A minibinder against a diaminopimelate epimerase-like protein from Mycenaceae

The starting design is a 63-residue minibinder with three β-strands, and it cannot be placed with confidence on its target, a diaminopimelate epimerase-like protein from Mycenaceae. All structures here are predicted, and each effect on binding is a computed judgement of the modelled interface, not a measurement.

Target sequence: MSPTHLSYAIYDAFTSRRFGGNPASIVVLERDHGLTDDTLQLIGREFQLSETAFLVPLEDHTNDAPHFSIRWFTPQLEAPLCGHATLASAIHLHAAFPHLRPPYRFESRLSGQFTSWFPDVSPDALKSVSKTGRGFLVEVAESVDVANVQPDLSAIARDITGQCVITAPHTPTDTDPSRVHSRMFAPGSGINEDPVTGSAHTRIVPYWLSKWGGASILCRQVSARVGELDAVWLRDAGRVLLRGKGVKVAEGTLFI

Starting design: MSMKELLKKKLKEIGVDESQVLEIMFADVDLDDGIDEFYIIIYRKDGRIHLVVYVFLKKEKKN

Co-folded model of the target and the binder:
Amino acid sequence: MSPTHLSYAIYDAFTSRRFGGNPASIVVLERDHGLTDDTLQLIGREFQLSETAFLVPLEDHTNDAPHFSIRWFTPQLEAPLCGHATLASAIHLHAAFPHLRPPYRFESRLSGQFTSWFPDVSPDALKSVSKTGRGFLVEVAESVDVANVQPDLSAIARDITGQCVITAPHTPTDTDPSRVHSRMFAPGSGINEDPVTGSAHTRIVPYWLSKWGGASILCRQVSARVGELDAVWLRDAGRVLLRGKGVKVAEGTLFI
Amino acid sequence: MSMKELLKKKLKEIGVDESQVLEIMFADVDLDDGIDEFYIIIYRKDGRIHLVVYVFLKKEKKN
Repeated sequence: MSPTHLSYAIYDAFTSRRFGGNPASIVVLERDHGLTDDTLQLIGREFQLSETAFLVPLEDHTNDAPHFSIRWFTPQLEAPLCGHATLASAIHLHAAFPHLRPPYRFESRLSGQFTSWFPDVSPDALKSVSKTGRGFLVEVAESVDVANVQPDLSAIARDITGQCVITAPHTPTDTDPSRVHSRMFAPGSGINEDPVTGSAHTRIVPYWLSKWGGASILCRQVSARVGELDAVWLRDAGRVLLRGKGVKVAEGTLFI
Repeated sequence: MSMKELLKKKLKEIGVDESQVLEIMFADVDLDDGIDEFYIIIYRKDGRIHLVVYVFLKKEKKN
């Protein structure tokens, strides 16, 4: 049975005064704790702080060379990196685990998963990884040729039960006026790559418009068949309106 | 020791080139038994993001 209770501590980073700074909750877990990602996200939601950090000792962890994996959760999603919550984690280890000898070494789990999903994308091109329910949205630099990225579908299927989206900004051209390129892979759901994914754009569009502002954005899903979507984010309704064109390709009569 | 020299020294100790460094952070932290400086290096290595945190003892807190 998984643990029935967890110890935690809350630290306000970048302040000498309580109730200021940037708060983080710190939870140290055993290596075989058995908690699911959904449970960790629920714990992050319960705390309602900027971040909740979960520390798990790695296999080479010793008192003289402390080494943890670290994961950061906002109330809504898992973040790929959070400096202030890492500071809070180190403060907690120093205060509550005095037998551990600094320096404390932390390894980001989420960034390591990205490299297994997209092995031909340089880690330097990674801008962000966001968990989207049972899926992920991965932002890469504009310099990445998203149309020609070669995903490791087995790695994606192993790690992700929902949609794995890779997305990048795009500078409009005469032949491609879109501002955003994307592709969607869901091999864990039996879809190696979906040519045009309307439901993925309900995550892609708010992601970009939250960063850039505005209410509309022209998107291109750069699969082999290519999809074009003109999207409007209806912020008050919490919905994304997707517009596109269609063309008849064939017709016939089915005998039954 | 300057911040640049400290960084160079610590990067040598962990086998990391300066171009791999993403962020450096310092914090003076008031604990019940003193004030310590926490020094954090965030870097890329082998396709992963690593963070290392050094603790330097600075001052004793007085009652």

Each design is made from the best one so far, called the reference, and compared with it. The starting design is the first reference.

Design 1. H50K puts a lysine on the binder's third strand, where the uncertain starting pose leaves the partners of His50 unknown. Predicted stability is about the same, and the mutation is not kept. Lys50 lies against target Glu107 and forms a salt bridge with it, but this charge pair alone seems too little to improve the interface.

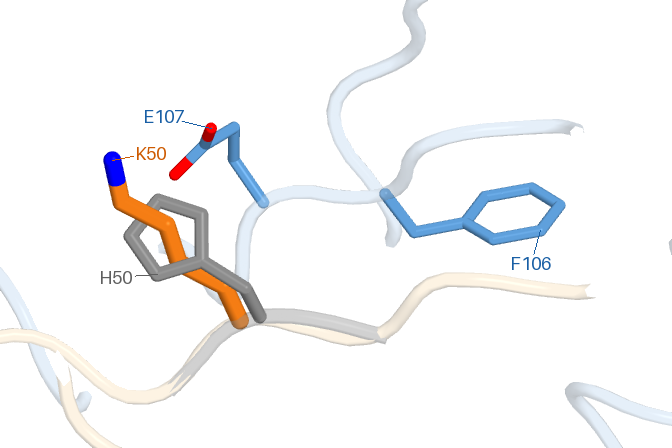
H50K beside target Phe106 and Glu107, with the old side chain in gray, the new one in orange and target residues in blue. The close-ups each come from a single predicted structure, whose polar contacts are dashed; only those that persist from model to model count as bonds in the text.

Design 2. H50R replaces the same histidine with arginine, which is longer and spreads its positive charge more widely. Again the prediction hardly moves, so His50 stays. Arg50 also rests on target Glu107 in a salt bridge. With either cation, the cost of drawing charged groups out of water may cancel their attraction.

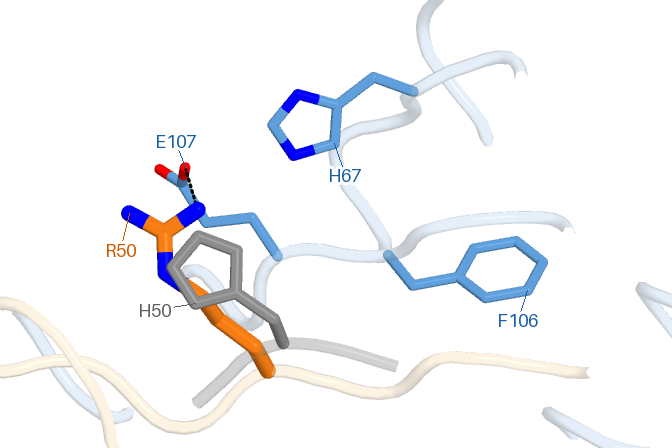
H50R with target His67, Phe106 and Glu107.

Design 3. Y54F removes the hydroxyl from binder Tyr54, another third-strand residue with no reliable contacts to describe. The mutation is predicted to stabilize the complex, and this design becomes the reference. Phe54 sits against target Pro103. Aromatic rings pair well with proline, and the less polar ring may suit this spot better, although the uncertain starting pose prevents a direct comparison.

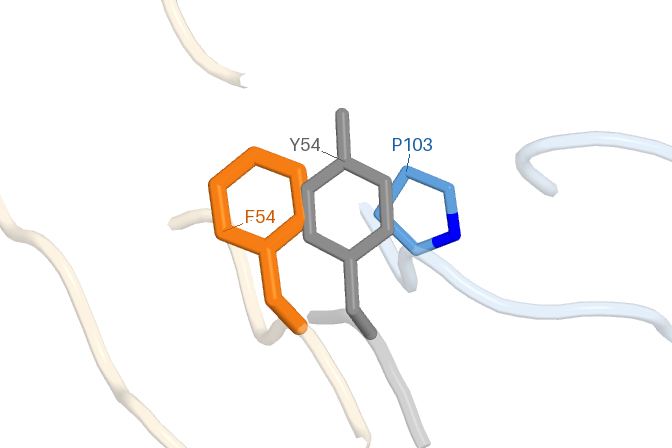
Y54F with target Pro103.

Design 4. L31V shortens binder Leu31, on the first strand, which only grazes target His94. The complex is predicted to be about as stable as before, and the reference stands. Val31 makes the same glancing contact, which suggests that the interface depends little on either side chain.

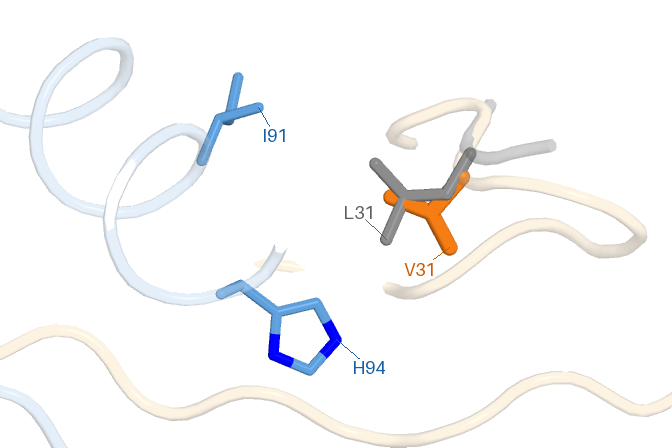
L31V with target Ile91 and His94.

Design 5. I40L moves the side-chain branch of binder Ile40, a second-strand residue resting on target Leu87. It is predicted to stabilize the complex and joins Y54F in the reference. Leu40 covers more of the target helix, reaching Gly83 and Thr86 as well as Leu87. Branching farther from the backbone probably lets it fill the space over the glycine. Other shifts may contribute: binder Met25 meets target Phe14 and binder His50 hydrogen-bonds to target Glu107, while binder Phe38 leaves target Leu87 and binder Arg48 loses its packing and salt bridge with Glu107.

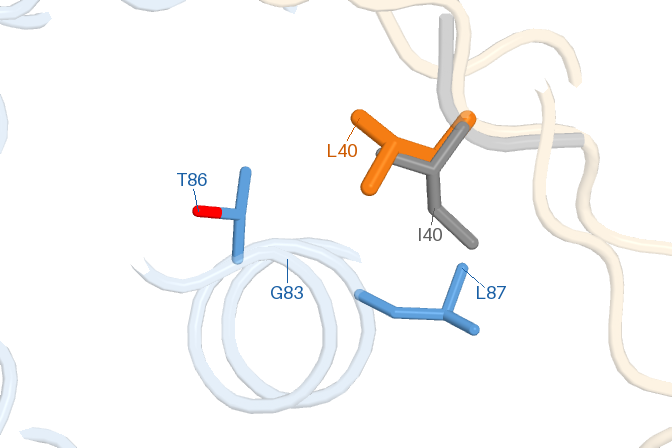
I40L with target Gly83, Thr86 and Leu87.

Design 6. D46L gives a binder loop a hydrophobic residue in place of Asp46, which brushes target Pro123. No real change in stability is predicted, and Asp46 is retained. Leu46 skims target Pro123 and Asp124, apparently too lightly to bury useful surface.

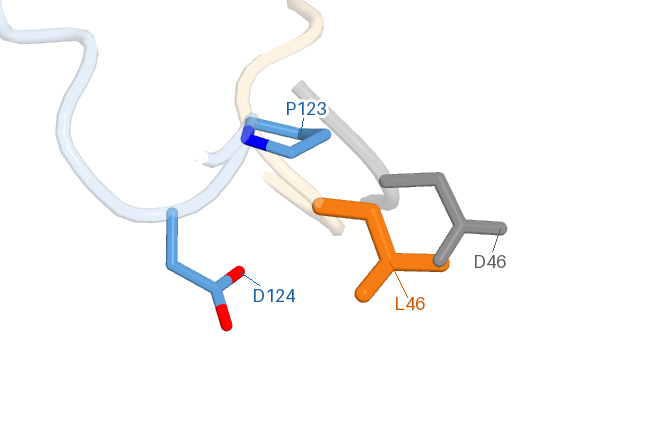
D46L with target Pro123 and Asp124.

Design 7. F26K exchanges an aromatic ring for a flexible, charged side chain on the binder's first strand, where Phe26 has only marginal contact with target Leu87. The lysine is predicted to stabilize the complex and is carried forward. Lys26 is just within reach of target Phe14 and Leu87, so the contacts do not explain the gain. One possibility is that a polar residue here suits the binder's own fold.

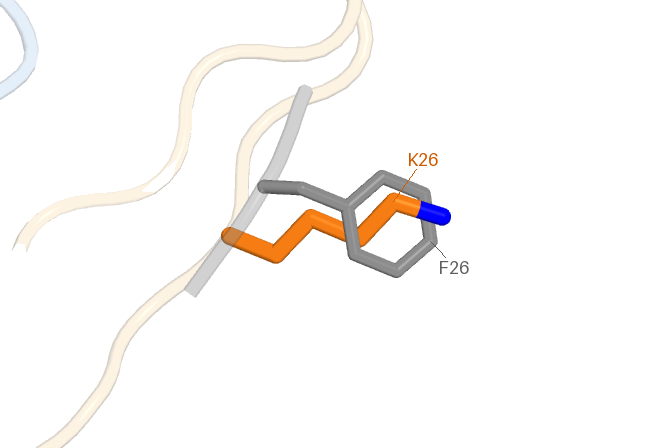
F26K, with no target residue close enough to be drawn.

Design 8. L40V trims binder Leu40, which spans target Gly83, Thr86 and Leu87. This is predicted to destabilize the complex, so leucine stays. Val40 holds only Leu87. Binder Phe38 returns to target Leu87 and binder Arg48 to its salt bridge with target Glu107, while binder His50 loses its hydrogen bond. The pattern resembles that of Ile40, suggesting that neither β-branched residue covers the helix as leucine does.

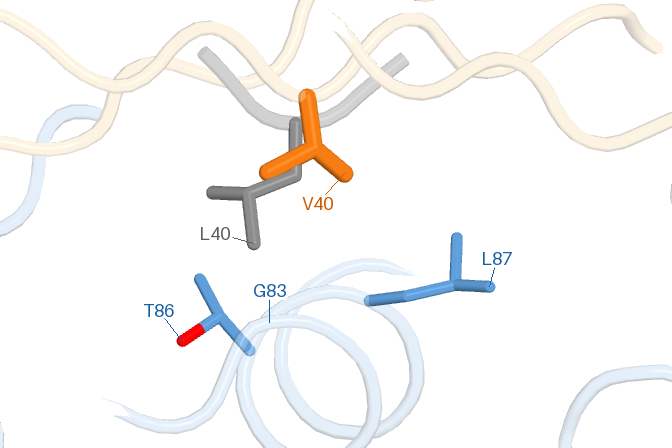
L40V with target Gly83, Thr86 and Leu87.

Design 9. V55S places a small polar residue on the binder's third strand, where Val55 nestles against target Pro102 and Tyr104. Serine is predicted to destabilize the complex and is not adopted. Ser55 loses Tyr104 and makes only faint contact with target His94 and Pro102. The likely cost is the hydrophobic packing that valine's methyl groups supply.

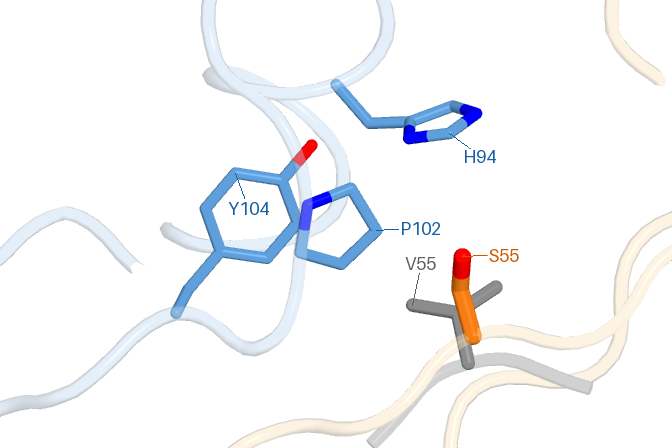
V55S with target His94, Pro102 and Tyr104.

Design 10. L40F brings an aromatic ring to the spot where binder Leu40 meets target Gly83, Thr86 and Leu87. It is predicted to destabilize the complex severely, and the reference is unchanged. The binder can no longer be placed reliably, so its new contacts are unknown. A plausible reading is that the rigid ring is too bulky to fit between the binder's sheet and the target helix.

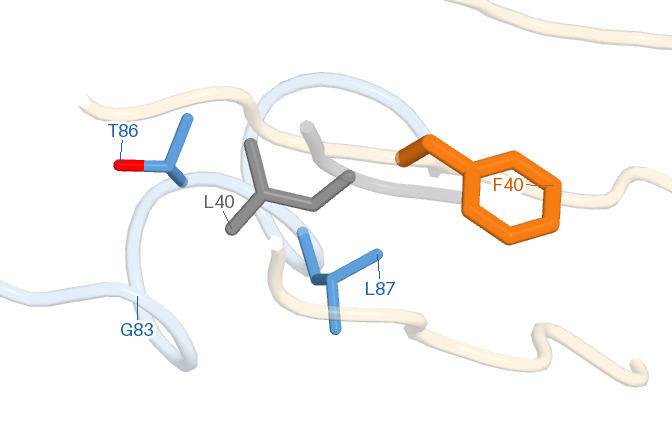
L40F laid onto the reference's pose, with target Gly83, Thr86 and Leu87.

Design 11. R44M removes a charge from the binder's second strand. Arg44 lies against target Leu126 and hydrogen-bonds to its backbone, but it is also near the like charge of target Lys127. A large destabilization is predicted, and Arg44 stays. The variant has no dependable pose. Methionine cannot donate a side-chain hydrogen bond, and losing arginine's polar interactions may outweigh any relief from repulsion.

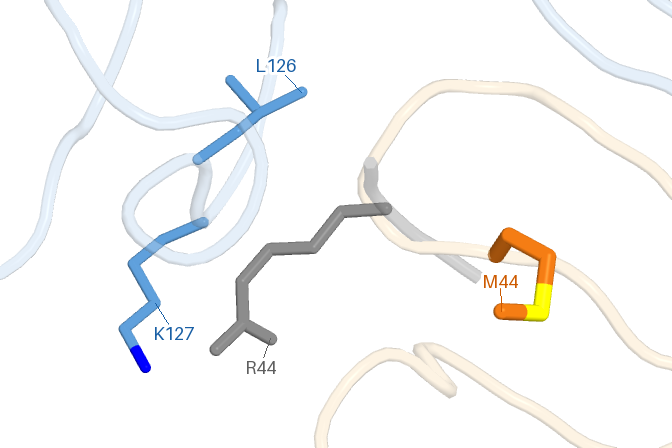
R44M with target Leu126 and Lys127.

Design 12. L51E introduces an acid at binder Leu51, on the third strand. The leucine tucks against target Trp72, Leu81 and Thr86, and its backbone hydrogen-bonds to that of target Phe106. The mutation is predicted to destabilize the complex and is dropped. Glu51 keeps these contacts and adds a hydrogen bond to Thr86, while binder Val53 gains contact with Phe106. Burying a carboxylate among mostly nonpolar neighbours probably costs more than these additions repay.

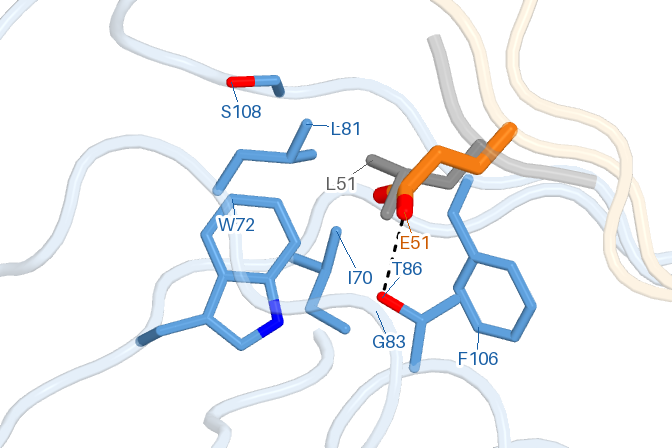
L51E with target residues including Trp72, Leu81, Thr86 and Phe106.

Design 13. A27M lengthens binder Ala27, a first-strand residue seated on target Leu87. The predicted effect is destabilizing, so alanine remains. Met27 keeps Leu87 and extends to target Ala13 and Phe14. The wider contact does not account for the loss, though the extra bulk may crowd an already close fit.

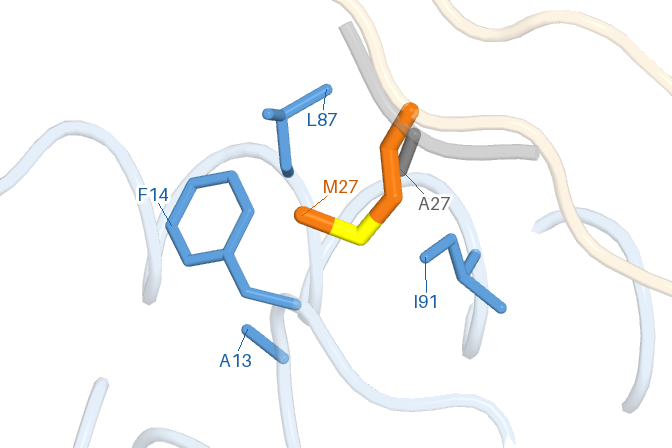
A27M with target Ala13, Phe14, Leu87 and Ile91.

Design 14. D36Y puts an aromatic residue on the binder's second strand in place of Asp36, which scarcely reaches target His94. Tyrosine is predicted to stabilize the complex, making this design the reference. Tyr36 also only grazes His94, so direct contact offers no explanation. Removal of the charge, or tyrosine's greater preference for β-strands, could be responsible.

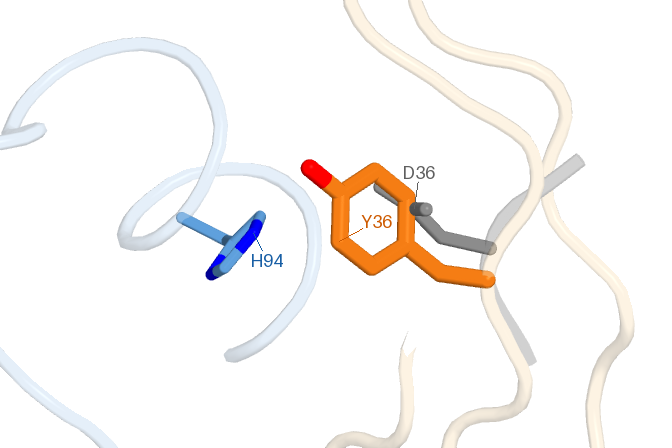
D36Y with target His94.

Design 15. H50N substitutes a small amide for binder His50, which leans on target Glu107 and hydrogen-bonds to it. Predicted stability is essentially unchanged, and the reference holds. Asn50 only brushes target Phe106 and Glu107, but binder Arg48 forms a salt bridge with Glu107, which may make up for the lost bond.

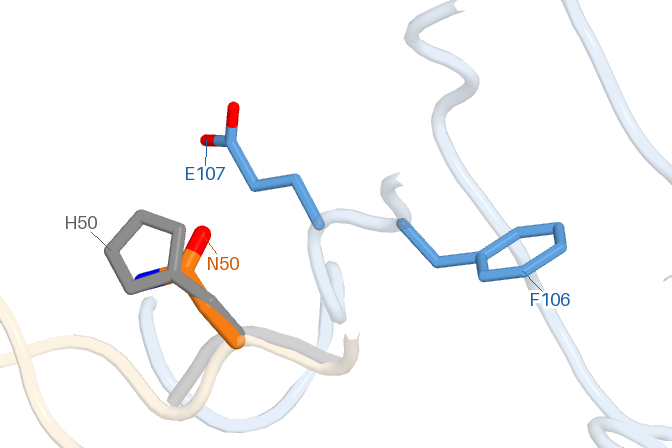
H50N with target Phe106 and Glu107, the old binder laid onto the new pose.

The best design overall is design 14, which carries F26K/D36Y/I40L/Y54F. It is predicted to form a far more stable complex than the starting design, and its interface is modelled with confidence.

Final design: MSMKELLKKKLKEIGVDESQVLEIMKADVDLDDGIYEFYLIIYRKDGRIHLVVFVFLKKEKKN

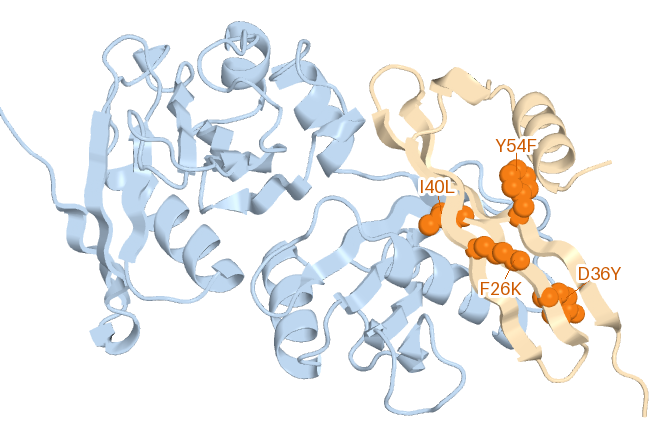
The final complex, with the target in pale blue, the binder in pale orange and the side chains of F26K/D36Y/I40L/Y54F as orange spheres.

The predictions favor a binder that pairs a strand with the target and lays a hydrophobic sheet face over the neighbouring helix. Binder Ile49, Leu51 and Val53 make backbone hydrogen bonds to target Ser108, Phe106 and Tyr104, respectively. Binder Met25, Ala27, Val29, Phe38 and Leu40 cover the target helix from Gly83 to His94.

On that face of the binder, fit appears to count for more than bulk. Position 40 prefers leucine to isoleucine, valine and especially phenylalanine, and position 27 prefers alanine to methionine. The third strand favors nonpolar side chains: Leu51 by target Trp72 and Leu81, Phe54 on target Pro103, and Val55 against target Pro102 and Tyr104. Binder Arg44 is worth keeping, although its target partner shifts from Leu126 to Pro123 in the final model. At the binder's margins, Lys26 and Tyr36 are favored for reasons the contacts leave open, while the mutations tried at 31, 46 and 50 make little difference. The predictions argue against crowding the helix, putting an acid at 51, shrinking 55 to serine or replacing Arg44 with methionine.